Client: What surface of the target does this nanobody cover?

Consultant: A largely acidic stretch of a Rho termination factor-like N-terminal domain-containing protein, spanning helices and a glutamate-rich tail. Every structure here, and every verdict on binding, is computed rather than measured.

Client: These are the sequences, with the nanobody numbered sequentially rather than by an antibody scheme.

Target: MPKYTVTNNAFLVQDGKVFKAGETIELTAEQAERLGNKVEATSETELSGKTVKELKEEAKMANIEGYSQMNKEELIAALAKDGEQEDEAAPTEDGEQD

Starting design: QVQLQESGGGLVQAGGSLRLSCAASRSILRYYPMNWYRQPPGMQRELVATISNKGRTDYADSVKGRFTISRDRARNTVYLQMNSLKPEDTGVYYCNAYRYKREIGKEYDYWGQGTQVTVSS

Structure prediction before any mutation:
């Protein structure tokens, strides 16, 4: 079942349960289309629709070590994990940040 | 290779508005924080705005309330909406994609060629 993230400034109710911004909800593609920008496909949902060739191109971009040896499921997992990386401070300020 | 291309610069009267765009050659917004920098004439380049790969934004004090950074992940594009422009905002504006992968100690740093913004009084 495709998974979506509730976007900032929104919350949804499904089957009596509340889903807040940042939480994952299972939706059909049709339900997600009707909700528009209130939901966003999870990284895994977006990535699962890609070919291995496309996933390898993204993994190269994301600087994933060993991507050329990975199968589709490994690529999706690595890319999803990398995309969940926490924000870093802006790189070019001279200062004591980080 | 990531290539970044800025557009939307130009000449504008003080008090006016411009919207800058930065198109990335690859799907990177899921993985890279994106930044706007500017370089005023004869001065050092300075950070203007950031948007994280998660959508969190931050701004230099000099532009807070006037500038808004945003993104369109589907088009792989980052925007800078600049309102209430002042002559001090004049400079070359650069798009930047930066990440530091602490686990391997590597930086990944990509820059556009810049777009000129000139604010006349």
């Amino acid at each position: 079942m495709p998974k979506y993230t509730v976007t900032n400034n929104a919350f949804l109710v499904q089957d009596g349960k509340v889903f807040k911004a940042g939480e994952t909800i299972e939706l059909t593609a049709e339900q997600a289309e009707r909700l528009g920008n209130k939901v966003e496909a999870t990284s895994e949902t977006e990535l699962s629709g890609k070919t291995v060739k496309e996933l390898k191109e993204e993994a190269k971009m994301a600087n994933i070590e060993g991507y050329s040896q990975m199968n589709k499921e490994e690529l999706i997992a690595a890319l999803a994990k990398d995309g969940e990386q926490e924000d870093e401070a802006a790189p070019t300020e001279d200062g004591e940040q980080d | 290779q990531v290539q970044l291309q800025e557009s939307g610069g130009g000449l504008v009267q003080a008090g006016g508005s411009l919207r800058l765009s930065c198109a990335a050659s690859r799907s990177i917004l899921r993985y890279y924080p994106m930044n706007w920098y500017r370089q005023p004439p004869g001065m050092q380049r300075e950070l203007v705005a950031t948007i994280s790969n998660k959508g969190r934004t931050d701004y230099a004090d000099s532009v807070k309330g006037r500038f808004t950074i945003s993104r369109d992940r589907a088009r792989n594009t980052v925007y800078l909406q600049m309102n209430s422009l002042k002559p001090e905002d004049t400079g070359v504006y650069y798009c930047n994609a930066y990440r530091y992968k602490r686990e391997i100690g590597k930086e990944y740093d990509y820059w556009g060629q810049g777009t000129q913004v000139t604010v006349s009084s």

What does the binder change Tyr31His/Arg56Gly/Glu103Ser do?

Consultant: It ranks far lower than the start. In CDR1, Tyr31 hydrogen-bonds to target Glu58 and nestles against Ala62, Leu79, Asp82 and Gly83, while the other two contribute little contact. The mutant has no reliable pose, so the cause is unclear.

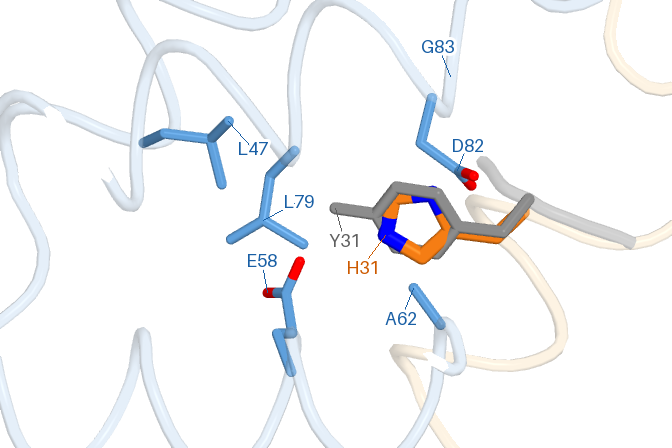
Tyr31His overlaid on the earlier pose near target Glu58 and Asp82, with old side chains gray, new ones orange and target residues blue. Each close-up shows one of several predicted models, with close polar atoms joined by dashes; the text goes by what most predictions agree on, which may be fewer bonds.

Client: And Ser52Arg/Asn96Glu?

Consultant: That is computed to be strongly unfavorable, with no dependable placement. Neither original residue holds a steady target contact, so lost contacts don't explain it.

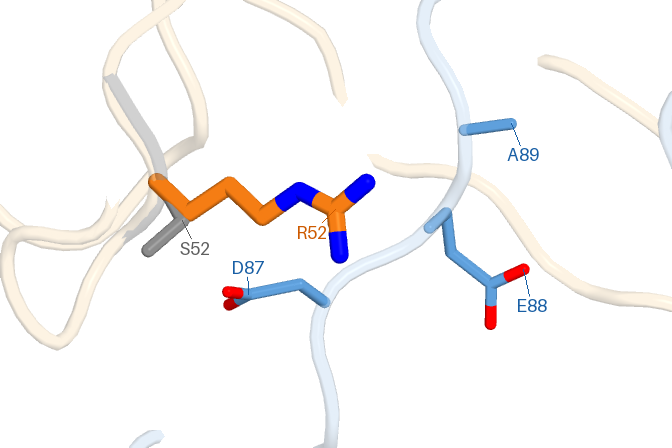
Ser52Arg overlaid on the earlier pose beside target Asp87, Glu88 and Ala89.

Client: What about Tyr31His/Pro33Arg?

Consultant: It ranks far higher and becomes the working design. His31 keeps most of tyrosine's contacts and hydrogen-bonds to both target Glu58 and Asp82. Arg33 forms a salt bridge with target Asp87, where proline had no steady partner. Binder Lys54 also gains a bridge to Glu86, though Tyr32 loses its bond to Asn63. Hydrogen-bond donors and positive charge plausibly suit these carboxylates, but neither change is isolated.

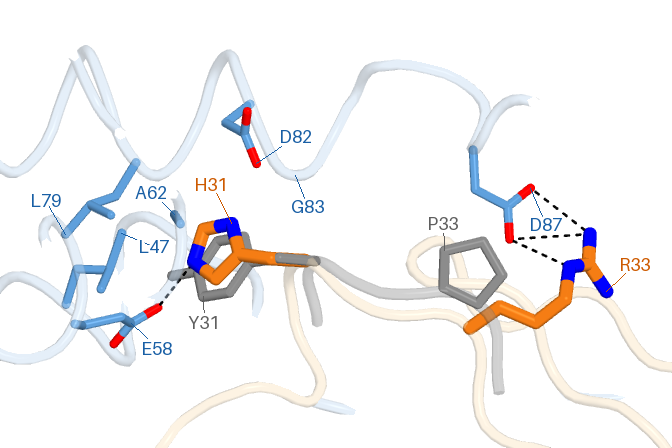
Tyr31His/Pro33Arg with target Glu58, Asp82 and Asp87.

Client: How does Ile28Pro/Tyr98Leu/Tyr108Trp compare?

Consultant: Expect a much weaker binder. Ile28 rests on target Met61, Tyr98 grazes Ala90, and Tyr108 hydrogen-bonds to Asn63. Proline might distort CDR1, but the mutant's pose is too uncertain to tell.

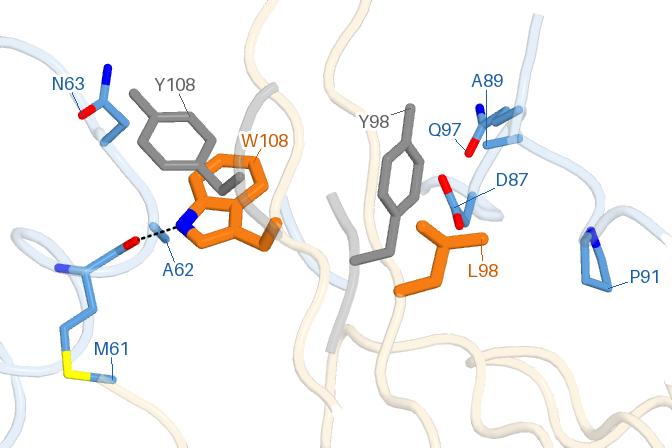
Tyr108Trp and Tyr98Leu with target Asn63, Ala89 and Pro91.

Client: Tyr32Ser/Tyr100Phe/Arg102Ser?

Consultant: This is predicted to be very damaging, and no trustworthy pose emerges. Tyr32 bonds to the backbone of target Met61, Tyr100 lies against Pro91, and Arg102 brushes Glu88. Serine may be too short to replace Tyr32.

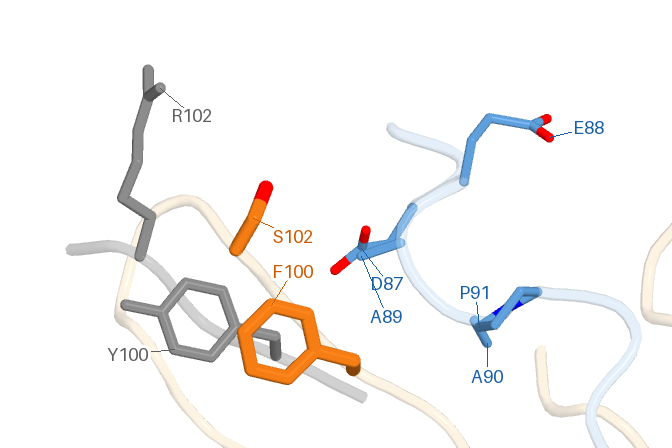
Tyr100Phe and Arg102Ser with target Glu88 and Pro91.

Client: What happens with Ser52Thr/Tyr108Arg?

Consultant: It is predicted to be tolerated, ranking about level, so the working design stays. Thr52 skims target Asp87 as serine does. Arg108 gives up tyrosine's hydrogen bond and most of its contact with Asn63, but binder Ile104 now leans on that residue, perhaps compensating.

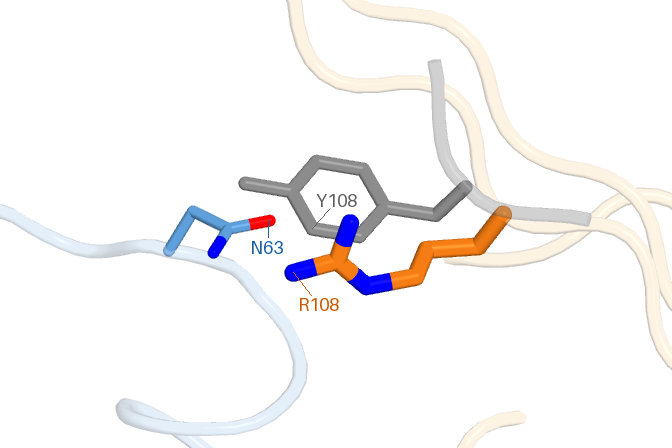
Tyr108Arg beside target Asn63.

Client: And Tyr32Asp/Arg33His?

Consultant: The pair ranks far lower and cannot be placed confidently. It removes the side chains that engage the target's Met61 backbone and Asp87. Adding negative charge while removing positive charge probably suits this acidic surface poorly.

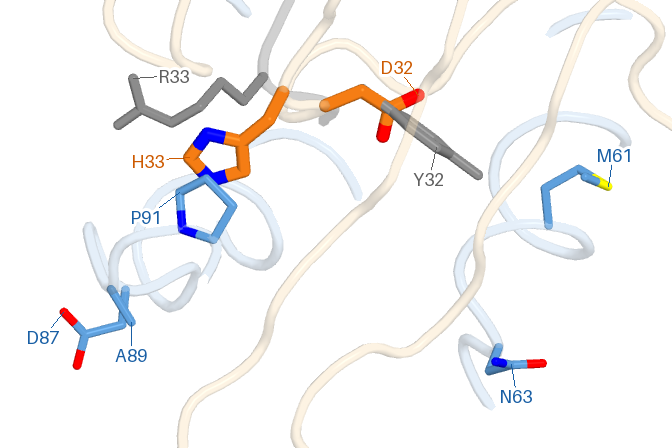
Arg33His and Tyr32Asp with target Met61 and Asp87.

Client: What of Arg30Gly/Asn53Arg/Arg102Glu?

Consultant: The prediction is strongly unfavorable, without a credible pose. Arg30 bridges target Glu46 and Glu58 and hydrogen-bonds to Ser43, which glycine cannot replicate. Asn53 in CDR2 bonds to the backbone of Gly83 and Gln85, and Glu102 would bring a like charge toward Glu88. Any of them could matter.

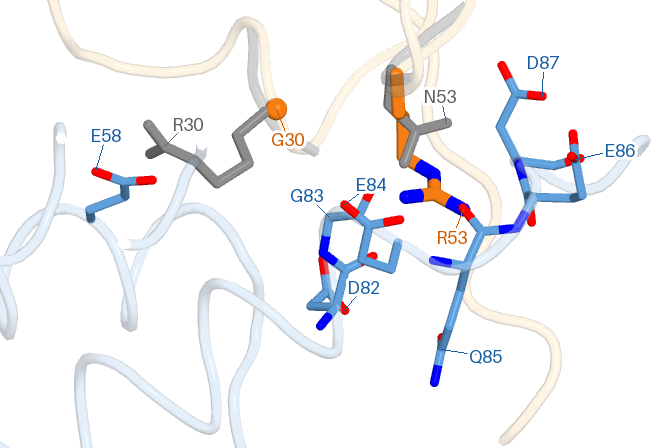
Arg30Gly and Asn53Arg overlaid on the earlier pose near target Glu58, Gly83 and Gln85.

Client: Arg30Pro/Lys54Ser/Arg99Ser?

Consultant: A far weaker binder is expected, again with an unresolved pose. All three originals form salt bridges: Arg30 to target Glu46 and Glu58, Lys54 to Glu86, and Arg99 to Asp82. Neutral replacements presumably forfeit that attraction.

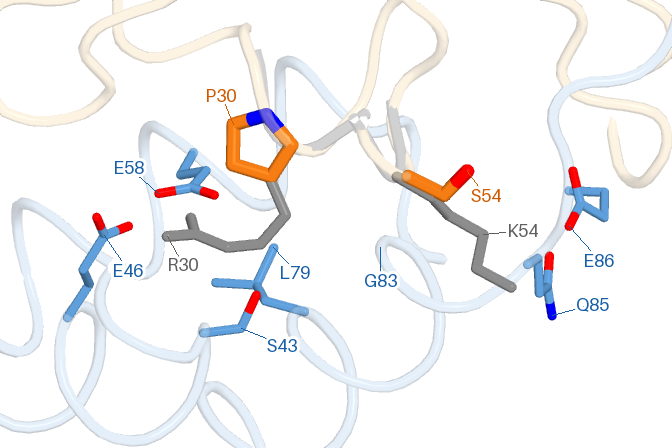
Arg30Pro and Lys54Ser overlaid on the earlier pose near target Glu46, Glu58 and Glu86.

Client: How does Tyr100Phe/Tyr108Phe fare?

Consultant: It ranks about the same and is not carried forward. In CDR3, Phe100 loses steady contact with target Pro91, while Phe108 still sits against Asn63 without the hydrogen bond. Both hydroxyls appear dispensable.

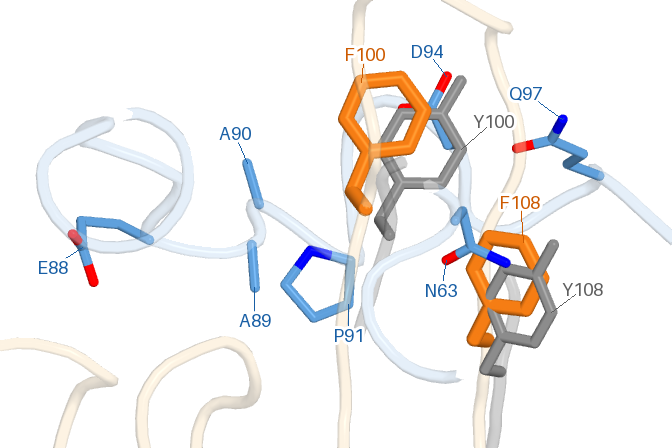
Tyr100Phe/Tyr108Phe with target Asn63 and Pro91.

Client: And Ser27Ala/Tyr98Phe/Tyr108Met?

Consultant: This one ranks lower. Ala27 still touches target Glu58, Phe98 makes fuller contact with Ala90, and Met108 meets Asn63 without a hydrogen bond. Elsewhere, binder Lys54 loses its bridge to Glu86, while Arg26 trades Met61 for a bridge to Glu46. These mixed shifts don't clearly explain the drop.

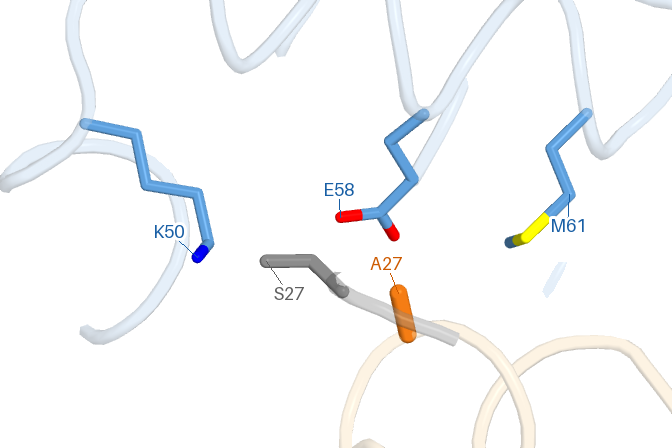
Ser27Ala with target Lys50, Glu58 and Met61.

Client: What about Ser27Arg/Ser52Arg/Arg102Ala?

Consultant: It is computed to be highly unfavorable, with no reliable pose. Ser27 sits against target Glu58, while Ser52 and Arg102 only graze Asp87 and Glu88. Both mutants carrying Arg52 fare badly, so crowding there is possible, though unproven.

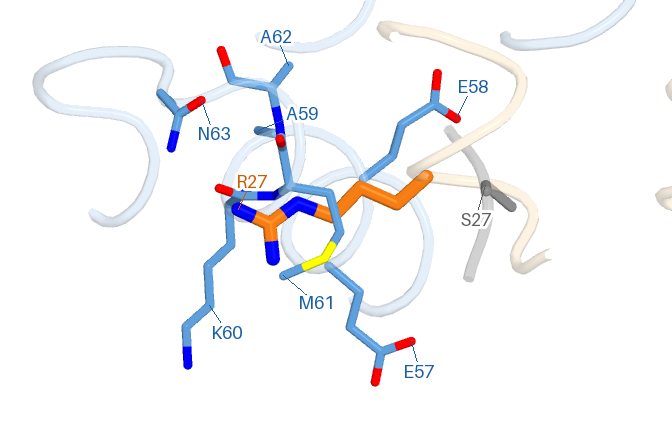
Ser27Arg overlaid on the earlier pose near target Glu57, Glu58 and Met61.

Client: Lys101Arg/Ile104Leu/Tyr108Trp?

Consultant: That is predicted to be advantageous and becomes the working design. Arg101 keeps lysine's bridge to target Asp82, exchanging contacts with Ala62 and Asn63 for a hydrogen bond to Gln85. Leu104 settles on Asn63, where isoleucine had no steady contact, and Trp108 stays against it without tyrosine's hydrogen bond. Arginine's broader donor group and the added packing may both help.

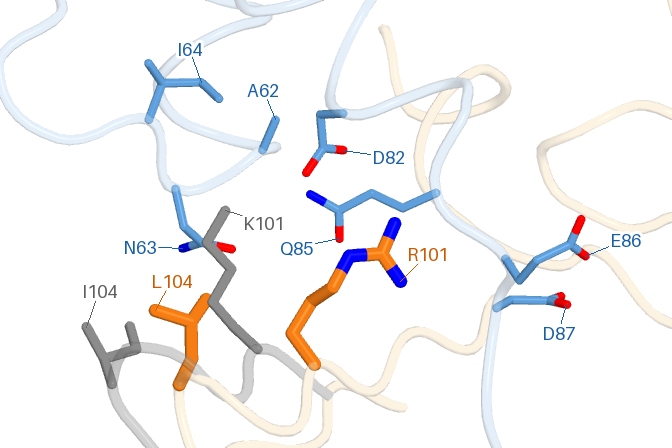
Lys101Arg and Ile104Leu with target Asn63, Asp82 and Gln85.

Client: How about Ser27Gly/Arg99Gln/Leu104Pro?

Consultant: It ranks far lower, and the pose shifts. Gln99 keeps the bond to the target's Ala62 backbone but loses the Asp82 bridge and Asn63 bond. Pro104 lets go of Asn63, and Gly27 scarcely reaches Glu58. The lost charge is a likely contributor.

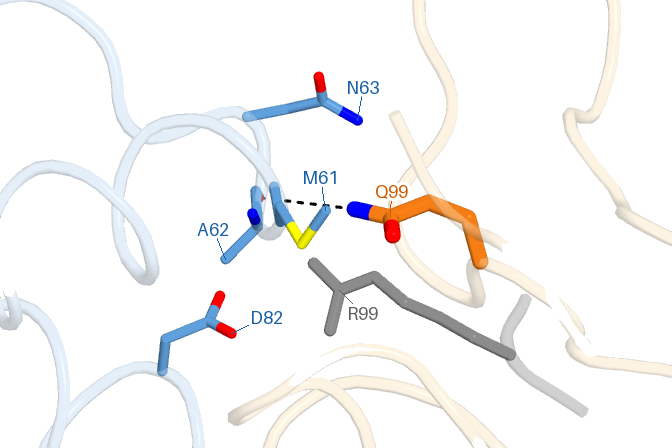
Arg99Gln with target Ala62, Asn63 and Asp82.

Client: And Ser27Thr/Arg33Met?

Consultant: The pair is predicted to be severely damaging. Thr27 preserves the contact with target Glu58, but uncharged Met33 loses the Asp87 bridge, and binder Arg56 loses its bridge to Glu86. That points toward position 33, without isolating it.

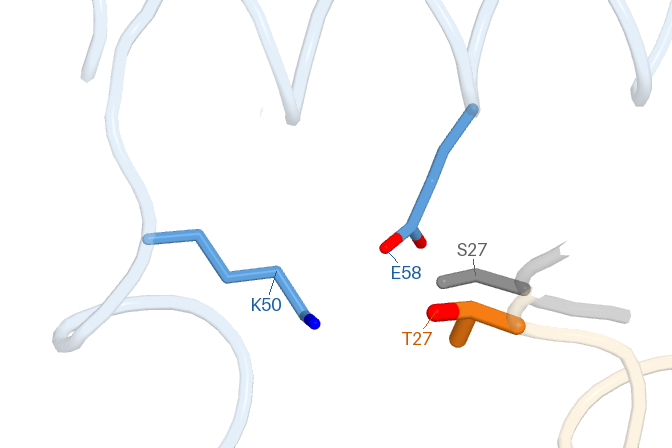
Ser27Thr with target Lys50 and Glu58.

Client: What does Arg30Ser/Arg101Tyr do?

Consultant: It is expected to be a much weaker binder, and its placement is uncertain. Neither replacement carries the charge needed to bridge target Glu46 and Glu58 from position 30, or Asp82 from position 101.

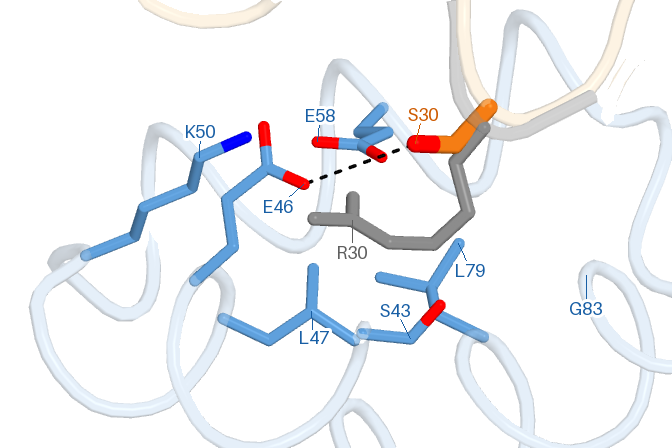
Arg30Ser with target Ser43, Glu46 and Glu58.

Client: And Arg30Phe/Lys54Val?

Consultant: This ranks far lower, with no convincing pose. Hydrophobic side chains replace the partners of target Glu46, Glu58 and Glu86, suggesting that bulk cannot substitute for charge.

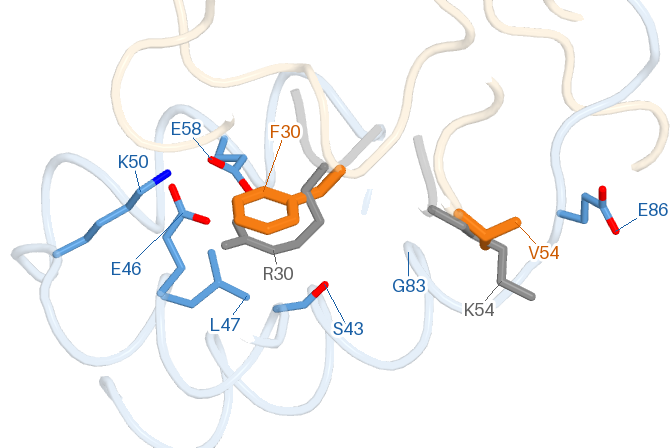
Arg30Phe/Lys54Val with target Glu46, Glu58 and Glu86.

Client: Which design is best overall?

Consultant: The one carrying Tyr31His/Pro33Arg/Lys101Arg/Ile104Leu/Tyr108Trp. It ranks far higher than the start, and its interface is confidently predicted.

Final design: QVQLQESGGGLVQAGGSLRLSCAASRSILRHYRMNWYRQPPGMQRELVATISNKGRTDYADSVKGRFTISRDRARNTVYLQMNSLKPEDTGVYYCNAYRYRRELGKEWDYWGQGTQVTVSS

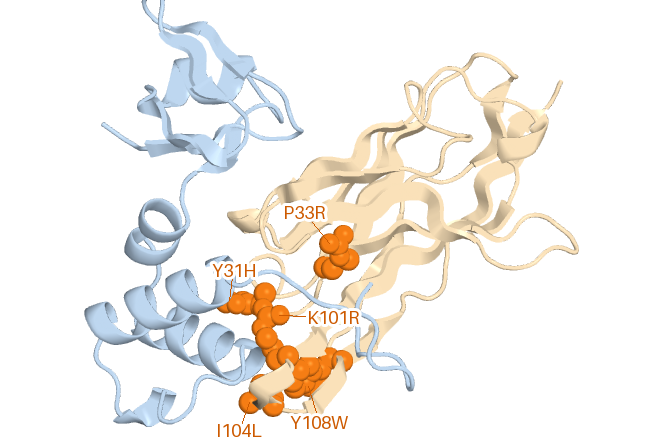
The final complex, with the target pale blue, the binder pale orange and side chains differing from the start as orange spheres.

Client: So what does this target want from a binder?

Consultant: The predictions favor positive side chains placed against particular target carboxylates: Arg30 at Glu46 and Glu58, Arg33 at Asp87, Lys54 at Glu86, and Arg99 and Arg101 at Asp82. They also favor His31 bonding to Glu58 and Asp82, with Leu104 and Trp108 covering Asn63, although position 108 accepts some variety. Since changes always come in groups, each assignment is an inference. The predictions argue against neutralizing those salt bridges, introducing acidic residues or loop prolines, and adding arginine indiscriminately, as at position 52.